# Design review: an antibody Fv against ThiS

The target was ThiS from Sphingomonadales, a small sulfur carrier protein of thiamine biosynthesis.

Target sequence: MEKPYMAAGRQAQRRLMVYDGTASIRVNGSHRRVRQGMTVAELALELGLEPTRVAVERNLEIVPRSTLAEVVIQDGDDFEIVTFVGGG

The site comprised a short helix, the loop following it and the neighbouring strands, a surface that mixed hydrophobic side chains, charged groups and exposed backbone. The binder was an antibody Fv made of heavy chain (HC) and light chain (LC) variable domains.

Starting design: VH: QVKLQQSGAEFVKAGASVKLSCKTSGYTFDILGLHWVKQSPGQGLEWIGEILLNSGDTNYNQKFKGKATLTVDKSSSTAYMHLNSLTSEDSAVYYCTSLRLESASWGQGTTVTVSS VL: DIELTQSPLSLPVSLGDQASISCTSSQSLLSDLGFTLLHWYLQKPGQSPKLLIYTVSNRQSGVPDRFSGSGSGTDFTLKISRVEAADLGIYFCSQRSDGRITFGGGTKLEIK

In silico complex, binder last:
């Protein structure tokens, strides 16, 4: 539907075009944009979570914890992320 | 863009308790983990603990267990830190902060001054 | 717990000098997932800490290229190639591992 723009309004539109070069995802029901090439482990850190203490479902499928640093986020991915820390 | 607005300075007597607040704003829950940090006069920074804003789950520095209690009110997007049984050693600036991979947002700090 | 030791504690300089600050960890900061979450902050009087360098060597947006971070394992360095008045303040290193955070004791960069 909407296409990236290359030129007009250089600074603002180039920043928007860079966003279009990023992945648009959903995390626990909330939309956000992430840089191209971000891994699931990096997403956890960007959310302020510890990657060794999360359980992740990507598009309704479990992402094994051992692969979190290897799975690259794709545009349209839908994540459910929970933590299992003690206390509270 | 996350903004962290902390409550105002506290001047309290030893033995009392205080509840500090940290209101998050921006988009709905762009962050899930929020940290609290103590800075004593003439001392460095000490991590107190973290709270997960969606679940209320906490992880504490052992030094602050029993001293600090972290809570969150999701409806107002506000995190709280309760400090009990205050002594002069608790006089400090207390920060809430969002520590991400590629950025950090810090509240402006809340000064707590405990008098005997 | 992981301890971070900064050196020196006080670093008097003249404007235009190079400054070098060391941060040494009591154990390796390389995580099982391949991250090294070693960060540098600058705190100016009356202000909150501000992130300068994240993950050892990456400058935060808006941080001048005269700031550089390096190191691995247990030994890390922040360098400022040409100190300006705006660079004065207290520098902290920090680390994050297994959900726990520690800070170095700080290095005060001040004019001779």
């Amino acid at each position: 539907m909407e296409k990236p723009y290359m030129a007009a309004g250089r600074q603002a539109q180039r920043r928007l075009m860079v966003y279009d070069g990023t992945a648009s995802i959903r995390v626990n029901g909330s939309h956000r944009r992430v840089r191209q090439g971000m891994t699931v482990a990096e997403l956890a850190l960007e959310l302020g979570l510890e990657p060794t203490r999360v359980a992740v479902e990507r598009n309704l499928e479990i992402v094994p914890r051992s692969t979190l640093a290897e799975v690259v986020i794709q545009d349209g991915d839908d994540f459910e992320i929970v933590t299992f820390v003690g206390g509270g | 863009q996350v903004k962290l607005q902390q409550s105002g300075a506290e001047f309290v007597k030893a033995g009392a308790s205080v509840k500090l607040s940290c209101k998050t704003s921006g988009y709905t829950f762009d962050i899930l983990g929020l940290h609290w940090v103590k800075q004593s006069p003439g001392q460095g920074l000490e991590w107190i603990g973290e709270i997960l804003l969606n679940s209320g789950d906490t992880n504490y520095n052992q030094k602050f267990k029993g001293k600090a209690t972290l809570t969150v009110d999701k409806s107002s997007s506000t995190a709280y830190m309760h400090l009990n049984s205050l002594t002069s050693e608790d006089s400090a600036v207390y920060y809430c902060t969002s520590l991400r991979l590629e950025s950090a947002s810090w509240g402006q700090g809340t000064t707590v001054t405990v008098s005997s | 717990d992981i301890e971070l030791t900064q050196s020196p504690l006080s670093l008097p300089v003249s404007l235009g000098d190079q400054a070098s600050i060391s941060c040494t960890s009591s154990q390796s900061l390389l995580s099982d997932l391949g991250f090294t979450l070693l960060h540098w902050y600058l705190q100016k009087p009356g202000q909150s800490p501000k992130l300068l360098i994240y993950t050892v060597s990456n400058r935060q947006s808006g941080v001048p290229d005269r700031f550089s971070g390096s190191g691995s394992g247990t030994d890390f360095t922040l360098k400022i190639s040409r100190v300006e008045a705006a660079d004065l303040g207290i520098y902290f290193c920090s680390q994050r591992s297994d959900g726990r955070i520690t800070f170095g004791g700080g290095t005060k960069l001040e004019i001779k």

Numbering is sequential along each chain and follows no antibody scheme. Binder residues carry the prefix HC or LC, and residues without one belong to the target.

At the start, HC L32, HC G33 and HC L101 made backbone hydrogen bonds to the target stretch from L45 to L47. LC F35 and LC L37 lay against L45, HC L52 touched T83, and salt bridges joined HC R100 to E46, HC E102 to R35 and LC R96 to E50. The structures and binding effects described here, however plausible, are only predictions and were not measured.

## HC G33->L

The HC G33->L change was predicted to help binding. In CDR-H1, the glycine had made a backbone hydrogen bond with L47. Leucine gave that up and brushed G48, L49, R53 and V85, while HC R100 gained a hydrogen bond to the E46 backbone and HC L101 lost its bond to E46. The leucine may have filled a partly hydrophobic gap, although its contacts were light. This mutant became the working design.

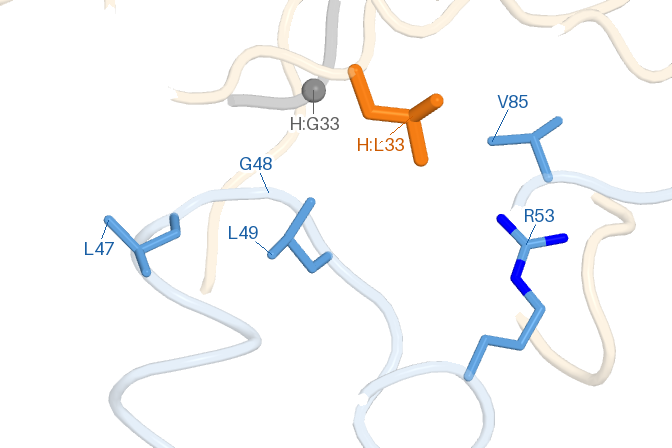
HC G33->L beside target L47, G48, L49, R53 and V85, with the old side chain in gray, the new one in orange and target residues in blue. These views use one predicted model apiece and draw its polar contacts as dashes; the text counts only contacts that most of the models share.

## HC L33->P + HC L34->I

With HC L33->P + HC L34->I in place, the target was predicted to be engaged less well than by the working design. Proline rested against L49, and HC position 34 had no stable target contact before or after. HC K65 gained a hydrogen bond to the G88 backbone, but those from HC R100 to E46 and LC R96 to L49 disappeared. Proline may have constrained CDR-H1 unhelpfully, but the mutations were not separated. Neither was kept.

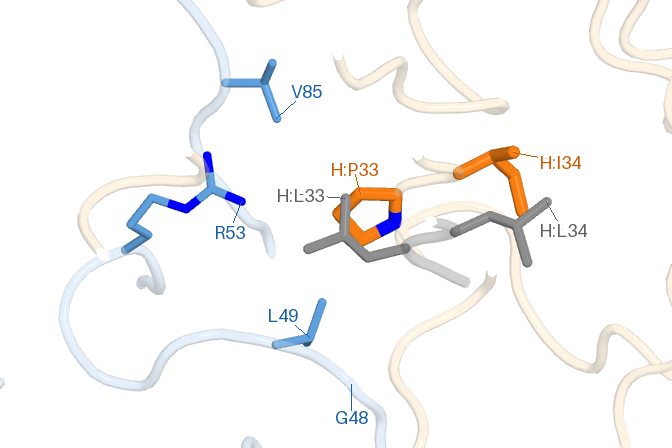
HC L33->P + HC L34->I with target G48, L49, R53 and V85.

## HC T28->N

Carrying HC T28->N, the binder was expected to bind much like the working design. This CDR-H1 threonine had only grazed S30, whereas asparagine made backbone-mediated hydrogen bonds with S30 and H31. Elsewhere, HC L101 recovered its bond to E46, while HC I31 left L49 and LC D98 lost a bond to E50. Gains and losses apparently cancelled, and the working design stayed as it was.

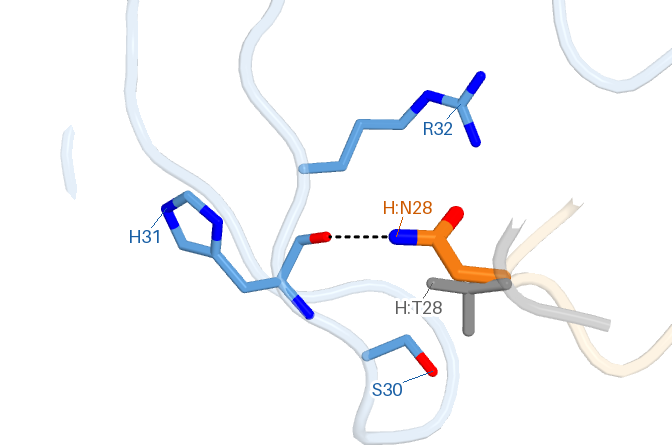
HC T28->N with target S30, H31 and R32.

## HC L33->V + LC F35->W

HC L33->V + LC F35->W yielded a binder modelled to grip the target far less firmly than the working design. Valine sat against G48, and the CDR-L1 tryptophan touched A41, E42 and L45 as phenylalanine had. HC D30 gained a salt bridge with R32, but HC I31 lost L49 and HC L52 lost V85. Poorer hydrophobic contact may have outweighed the polar gains, though neither mutation could be blamed alone. Both were dropped.

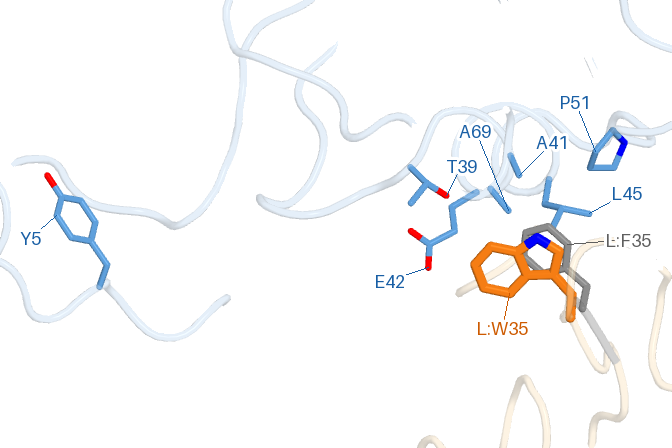
LC F35->W with nearby target residues including A41, E42, L45 and P51.

## LC L38->F

The LC L38->F mutant was predicted to bind the target better. Neither side chain at this CDR-L1 position had a stable target contact. Elsewhere, HC N59 came against V85 and HC R100 against L47 and G48, at the cost of hydrogen bonds to the E46 and L49 backbones and the contact of HC L101 with E42. The effect was probably indirect, perhaps through the larger ring adjusting how the binding loops sat. The mutation joined HC G33->L in the working design.

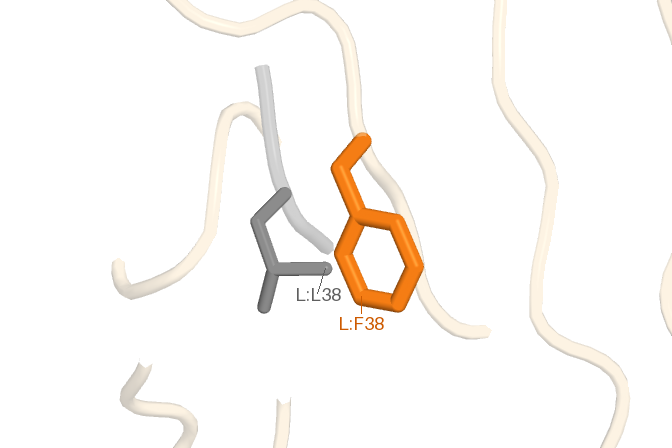
LC L38->F, with no target residue close enough to be drawn.

## HC L33->Y

HC L33->Y was evaluated for its effect on binding, and the prediction was strongly unfavorable. Leucine now lay against L49, and tyrosine did the same. However, HC R100 came away from L47 and G48, and LC L33 from S66. The ring was possibly too bulky to fit without displacing other parts of the interface. Leucine was retained.

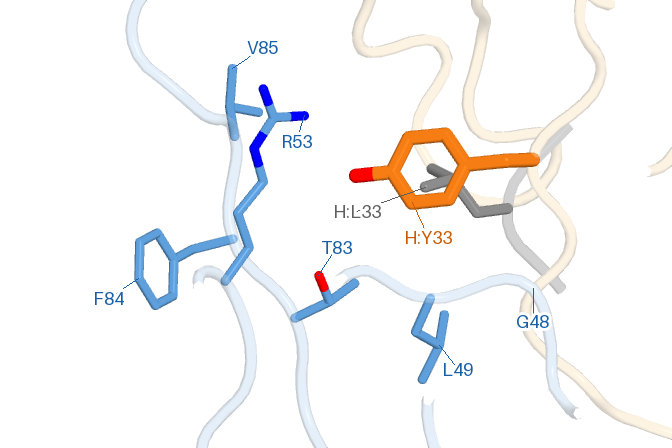
HC L33->Y with target G48, L49, R53, T83, F84 and V85.

## HC E102->R

The HC E102->R change hurt predicted binding. The CDR-H3 glutamate had been close to the like charge of E46. Arginine turned that into a salt bridge, and HC L101 gained contact with E46, but the new positive charge lay near R35. With target charges of both signs nearby, the reversal may simply have exchanged one repulsion for another. It was not kept.

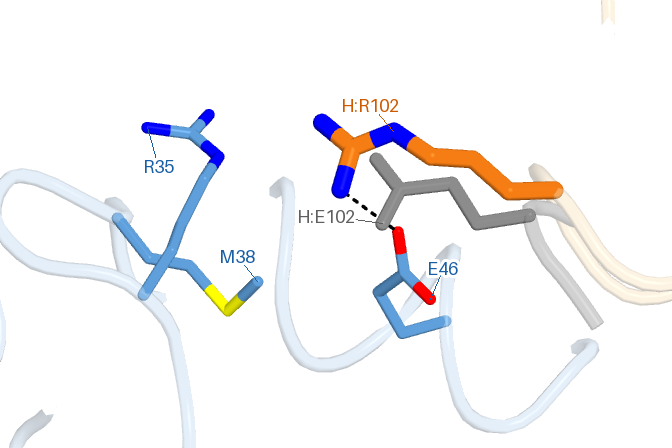
HC E102->R with target R35, M38 and E46.

## LC L37->K

With LC L37->K in place, modelled engagement of the target was far worse than for the working design. This CDR-L1 leucine had rested against L45. The mutant could not be placed reliably on the target, so there were no new contacts to interpret. Burying a charge against a hydrophobic side chain was a plausible cause, and leucine stayed.

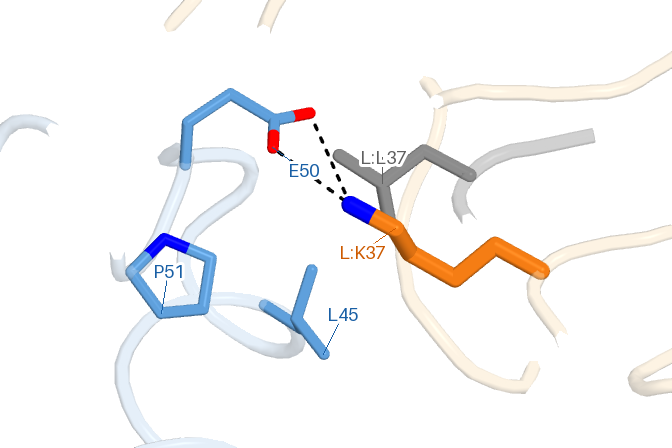
LC L37->K with target L45, E50 and P51.

## HC L33->F

Carrying HC L33->F, the binder was computed to bind far worse than the working design. Phenylalanine kept the contact with L49 and also reached T83 and V85, while its CDR-H1 neighbours picked up V27 and N28. Yet HC N59 lost V85, and HC R100 no longer lay against E46 and G48. As with tyrosine, a ring here seemed to unsettle HC R100, suggesting that bulk mattered more than the hydroxyl. The mutation was rejected.

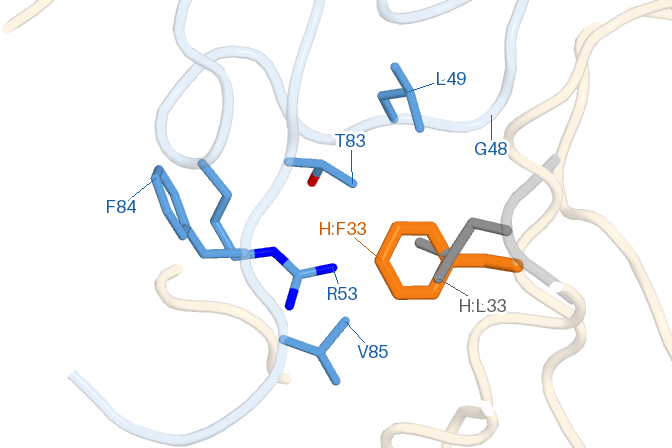
HC L33->F with target G48, L49, R53, T83, F84 and V85.

## HC E50->G

HC E50->G gave a binder expected to hold the target less firmly than the working design. The CDR-H2 glutamate had only skimmed V85, and glycine made no lasting contact. Contacts with V27 and N28 appeared, but HC L33 lost L49 and HC R100 lost L47 and G48. The glutamate may have supported the surrounding loops more than it bound the target, and it was retained.

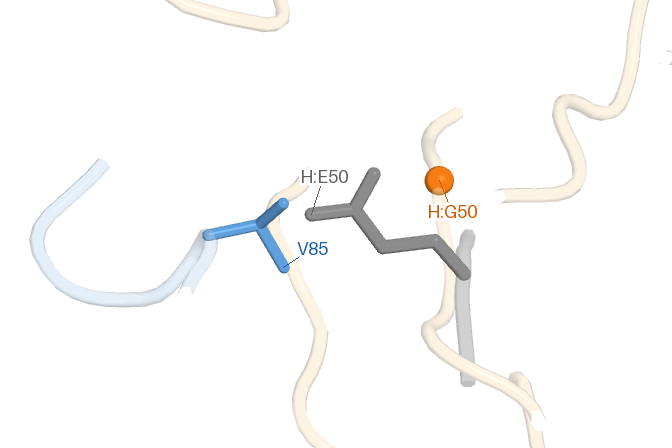
HC E50->G with target V85.

## HC E50->D

The HC E50->D mutant was predicted to bind the target far worse. Aspartate formed a salt bridge with R53, but the binder shifted on the target. HC L101 gained contacts with E42 and E46, while HC L52 and HC N59 left V85 and HC R100 left L47. Together with the glycine result, this suggested that glutamate's length helped preserve the fit and that its charge alone was insufficient. The working design was unchanged.

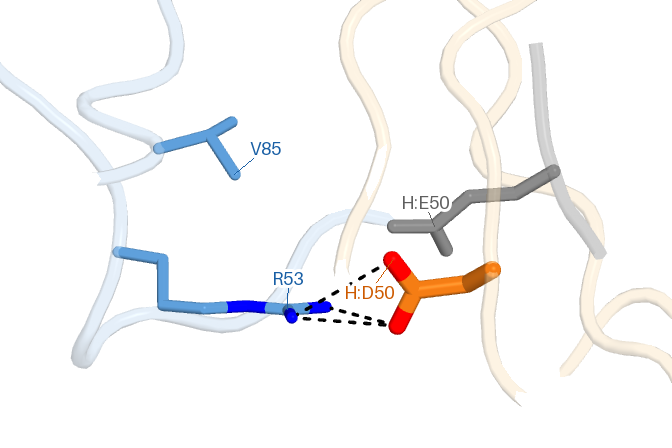
HC E50->D with target R53 and V85.

## LC L33->F

LC L33->F was assessed for its effect on binding, and the computed call was unfavorable. The CDR-L1 leucine had touched P51, T52 and S66. Phenylalanine kept P51 and T52 and exchanged S66 for L68 and A69. Although HC E50 gained a salt bridge with R53, HC L33 lost L49, HC N59 lost V85 and HC R100 lost L47. Extra bulk at this edge may have loosened the centre of the interface. The mutation was set aside.

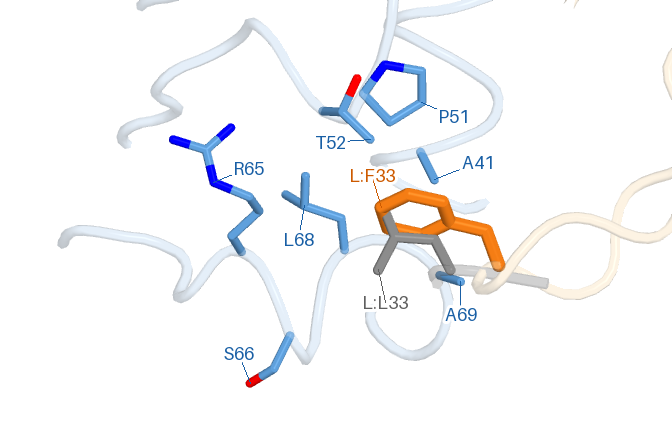
LC L33->F with target residues including P51, T52, S66, L68 and A69.

## HC R100->Y

The HC R100->Y change was predicted to hurt binding severely. Despite lying near the positive R32, this CDR-H3 arginine had run along E46, L47 and G48 and hydrogen bonded to the L47 backbone. Tyrosine kept only G48, and HC I31 lost L49. A new salt bridge from HC E102 to R32 did not compensate. Arginine's reach and hydrogen bonding appeared to outweigh its nearby repulsion, and it stayed.

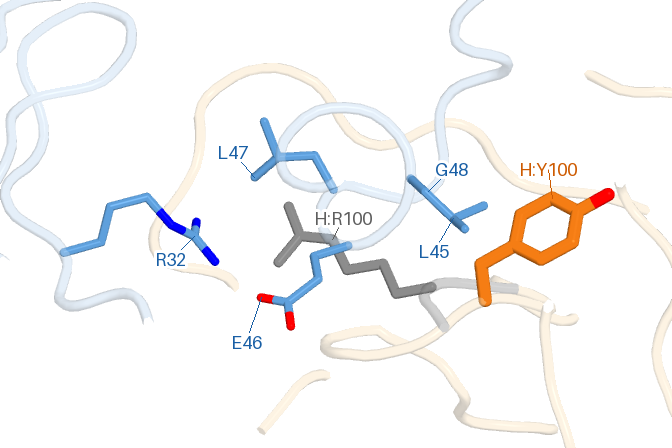
HC R100->Y with target R32, L45, E46, L47 and G48.

## HC L52->E

With HC L52->E in place, the target was expected to be engaged more weakly than by the working design. Glutamate still met T83 and V85, as the CDR-H2 leucine had, but HC N59 lost V85 and HC R100 lost G48. A carboxylate probably suited this largely nonpolar patch poorly, since it would shed water without gaining a charged partner. The mutation was not kept.

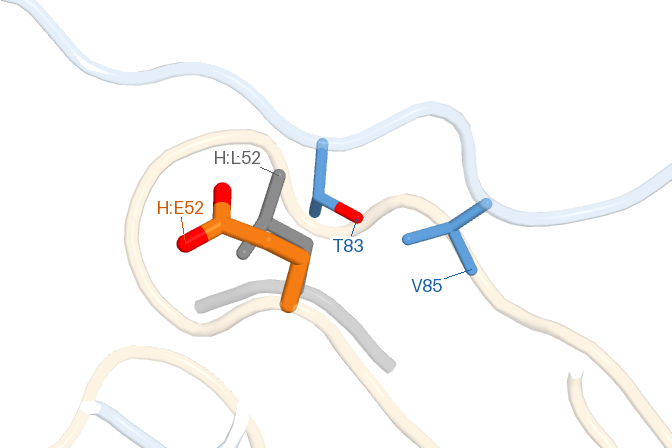
HC L52->E with target T83 and V85.

## HC L52->D + HC S98->F

Carrying HC L52->D + HC S98->F, the binder was modelled to bind worse than the working design. The short aspartate made only glancing contact with T83 and V85, and HC R100 lost G48. HC position 98, in CDR-H3, had no stable target contact with either side chain. The result fitted a preference for a hydrophobic residue at HC position 52, although the phenylalanine could also have contributed. Both were dropped.

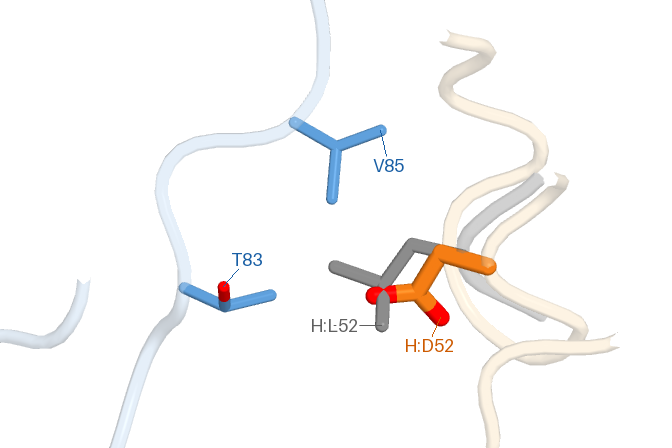
HC L52->D with target T83 and V85.

## HC L33->R

HC L33->R yielded a binder with a far weaker predicted grip than the working design. Leucine had lain against L49, but no dependable bound arrangement emerged for arginine, so contacts could not explain the result. A long, charged side chain presumably fitted badly in a space that had also disfavored aromatic rings. Leucine was retained.

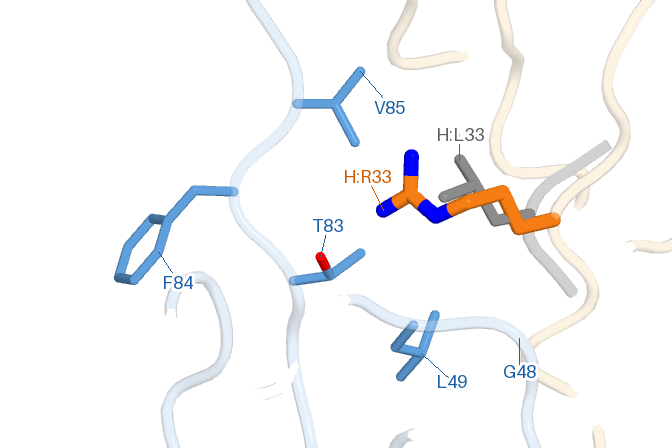
HC L33->R laid onto the earlier design's pose, with target G48, L49, T83, F84 and V85.

## HC T28->N + LC R100->S

The HC T28->N + LC R100->S mutant was predicted to bind the target better. Asparagine replaced a faint contact with S30 by a backbone hydrogen bond, while LC position 100, in CDR-L3, had no stable target contact either way. HC I31 gained V82, HC L101 formed a backbone hydrogen bond with E46, and HC E102 no longer lay near that residue's like charge. HC R100 lost G48 and LC L33 lost P51.

HC T28->N alone had been neutral, which pointed to an indirect effect of LC R100->S or to the pair acting together. That earlier test lacked LC F38, however, so the credit remained uncertain. Both mutations were kept.

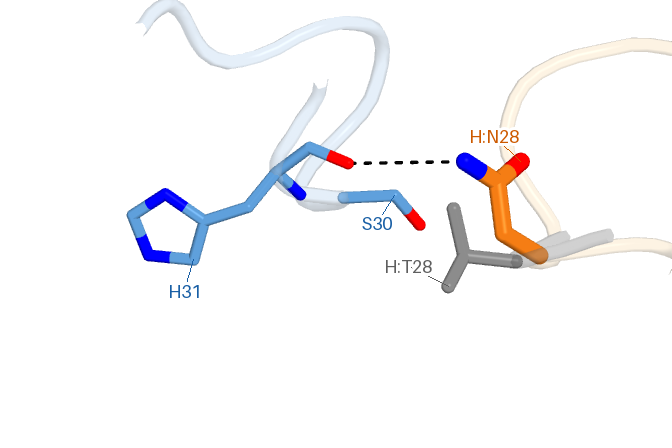
HC T28->N with target S30 and H31.

## The final design

The best design carried HC T28->N + HC G33->L + LC L38->F + LC R100->S. It was predicted to bind far better than the start, and its interface was modelled with confidence.

Final design: VH: QVKLQQSGAEFVKAGASVKLSCKTSGYNFDILLLHWVKQSPGQGLEWIGEILLNSGDTNYNQKFKGKATLTVDKSSSTAYMHLNSLTSEDSAVYYCTSLRLESASWGQGTTVTVSS VL: DIELTQSPLSLPVSLGDQASISCTSSQSLLSDLGFTLFHWYLQKPGQSPKLLIYTVSNRQSGVPDRFSGSGSGTDFTLKISRVEAADLGIYFCSQRSDGSITFGGGTKLEIK

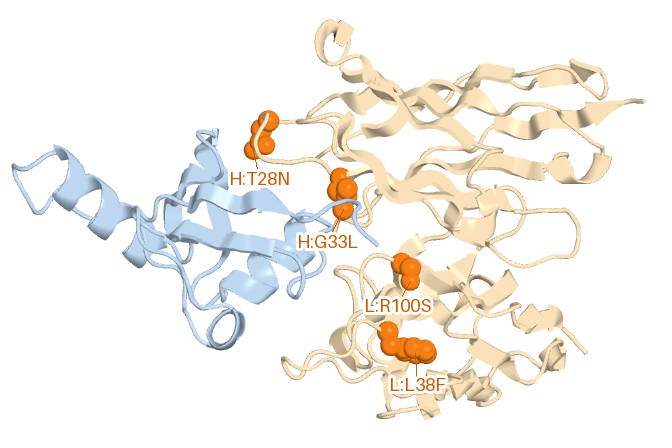
The whole final complex, with the target in pale blue, the binder in pale orange and side chains that differ from the start as orange spheres.

## What ThiS wants from a binder

The predictions favored a close fit along the target stretch from L45 to P51. In the final design, HC R100 and HC L101 hydrogen bonded to its backbone, HC I31 and HC L33 covered L49, and LC F35 and LC L37 met P51. Target E50 was held by a salt bridge from LC R96 and backbone hydrogen bonds from LC D98 and LC G99. Around this centre, HC L52 covered T83 and V85, HC D30 paired with R32, and LC D32 paired with R65.

Among the side chains tried, the predictions favored medium-sized, nonpolar leucine at HC positions 33 and 52 and LC positions 33 and 37, arginine at HC position 100, and glutamate at HC positions 50 and 102. Positions without direct contact also mattered: LC F38 was favored, as was LC S100 when paired with HC N28.

They disfavored charges facing L45, L49 or the T83 and V85 patch, aromatic rings at position 33 of either chain or in place of HC R100, and any tested shortening of HC E50. New salt bridges and wider peripheral contacts did not improve predicted binding when the hydrophobic fit around L47, L49 and V85 was loosened.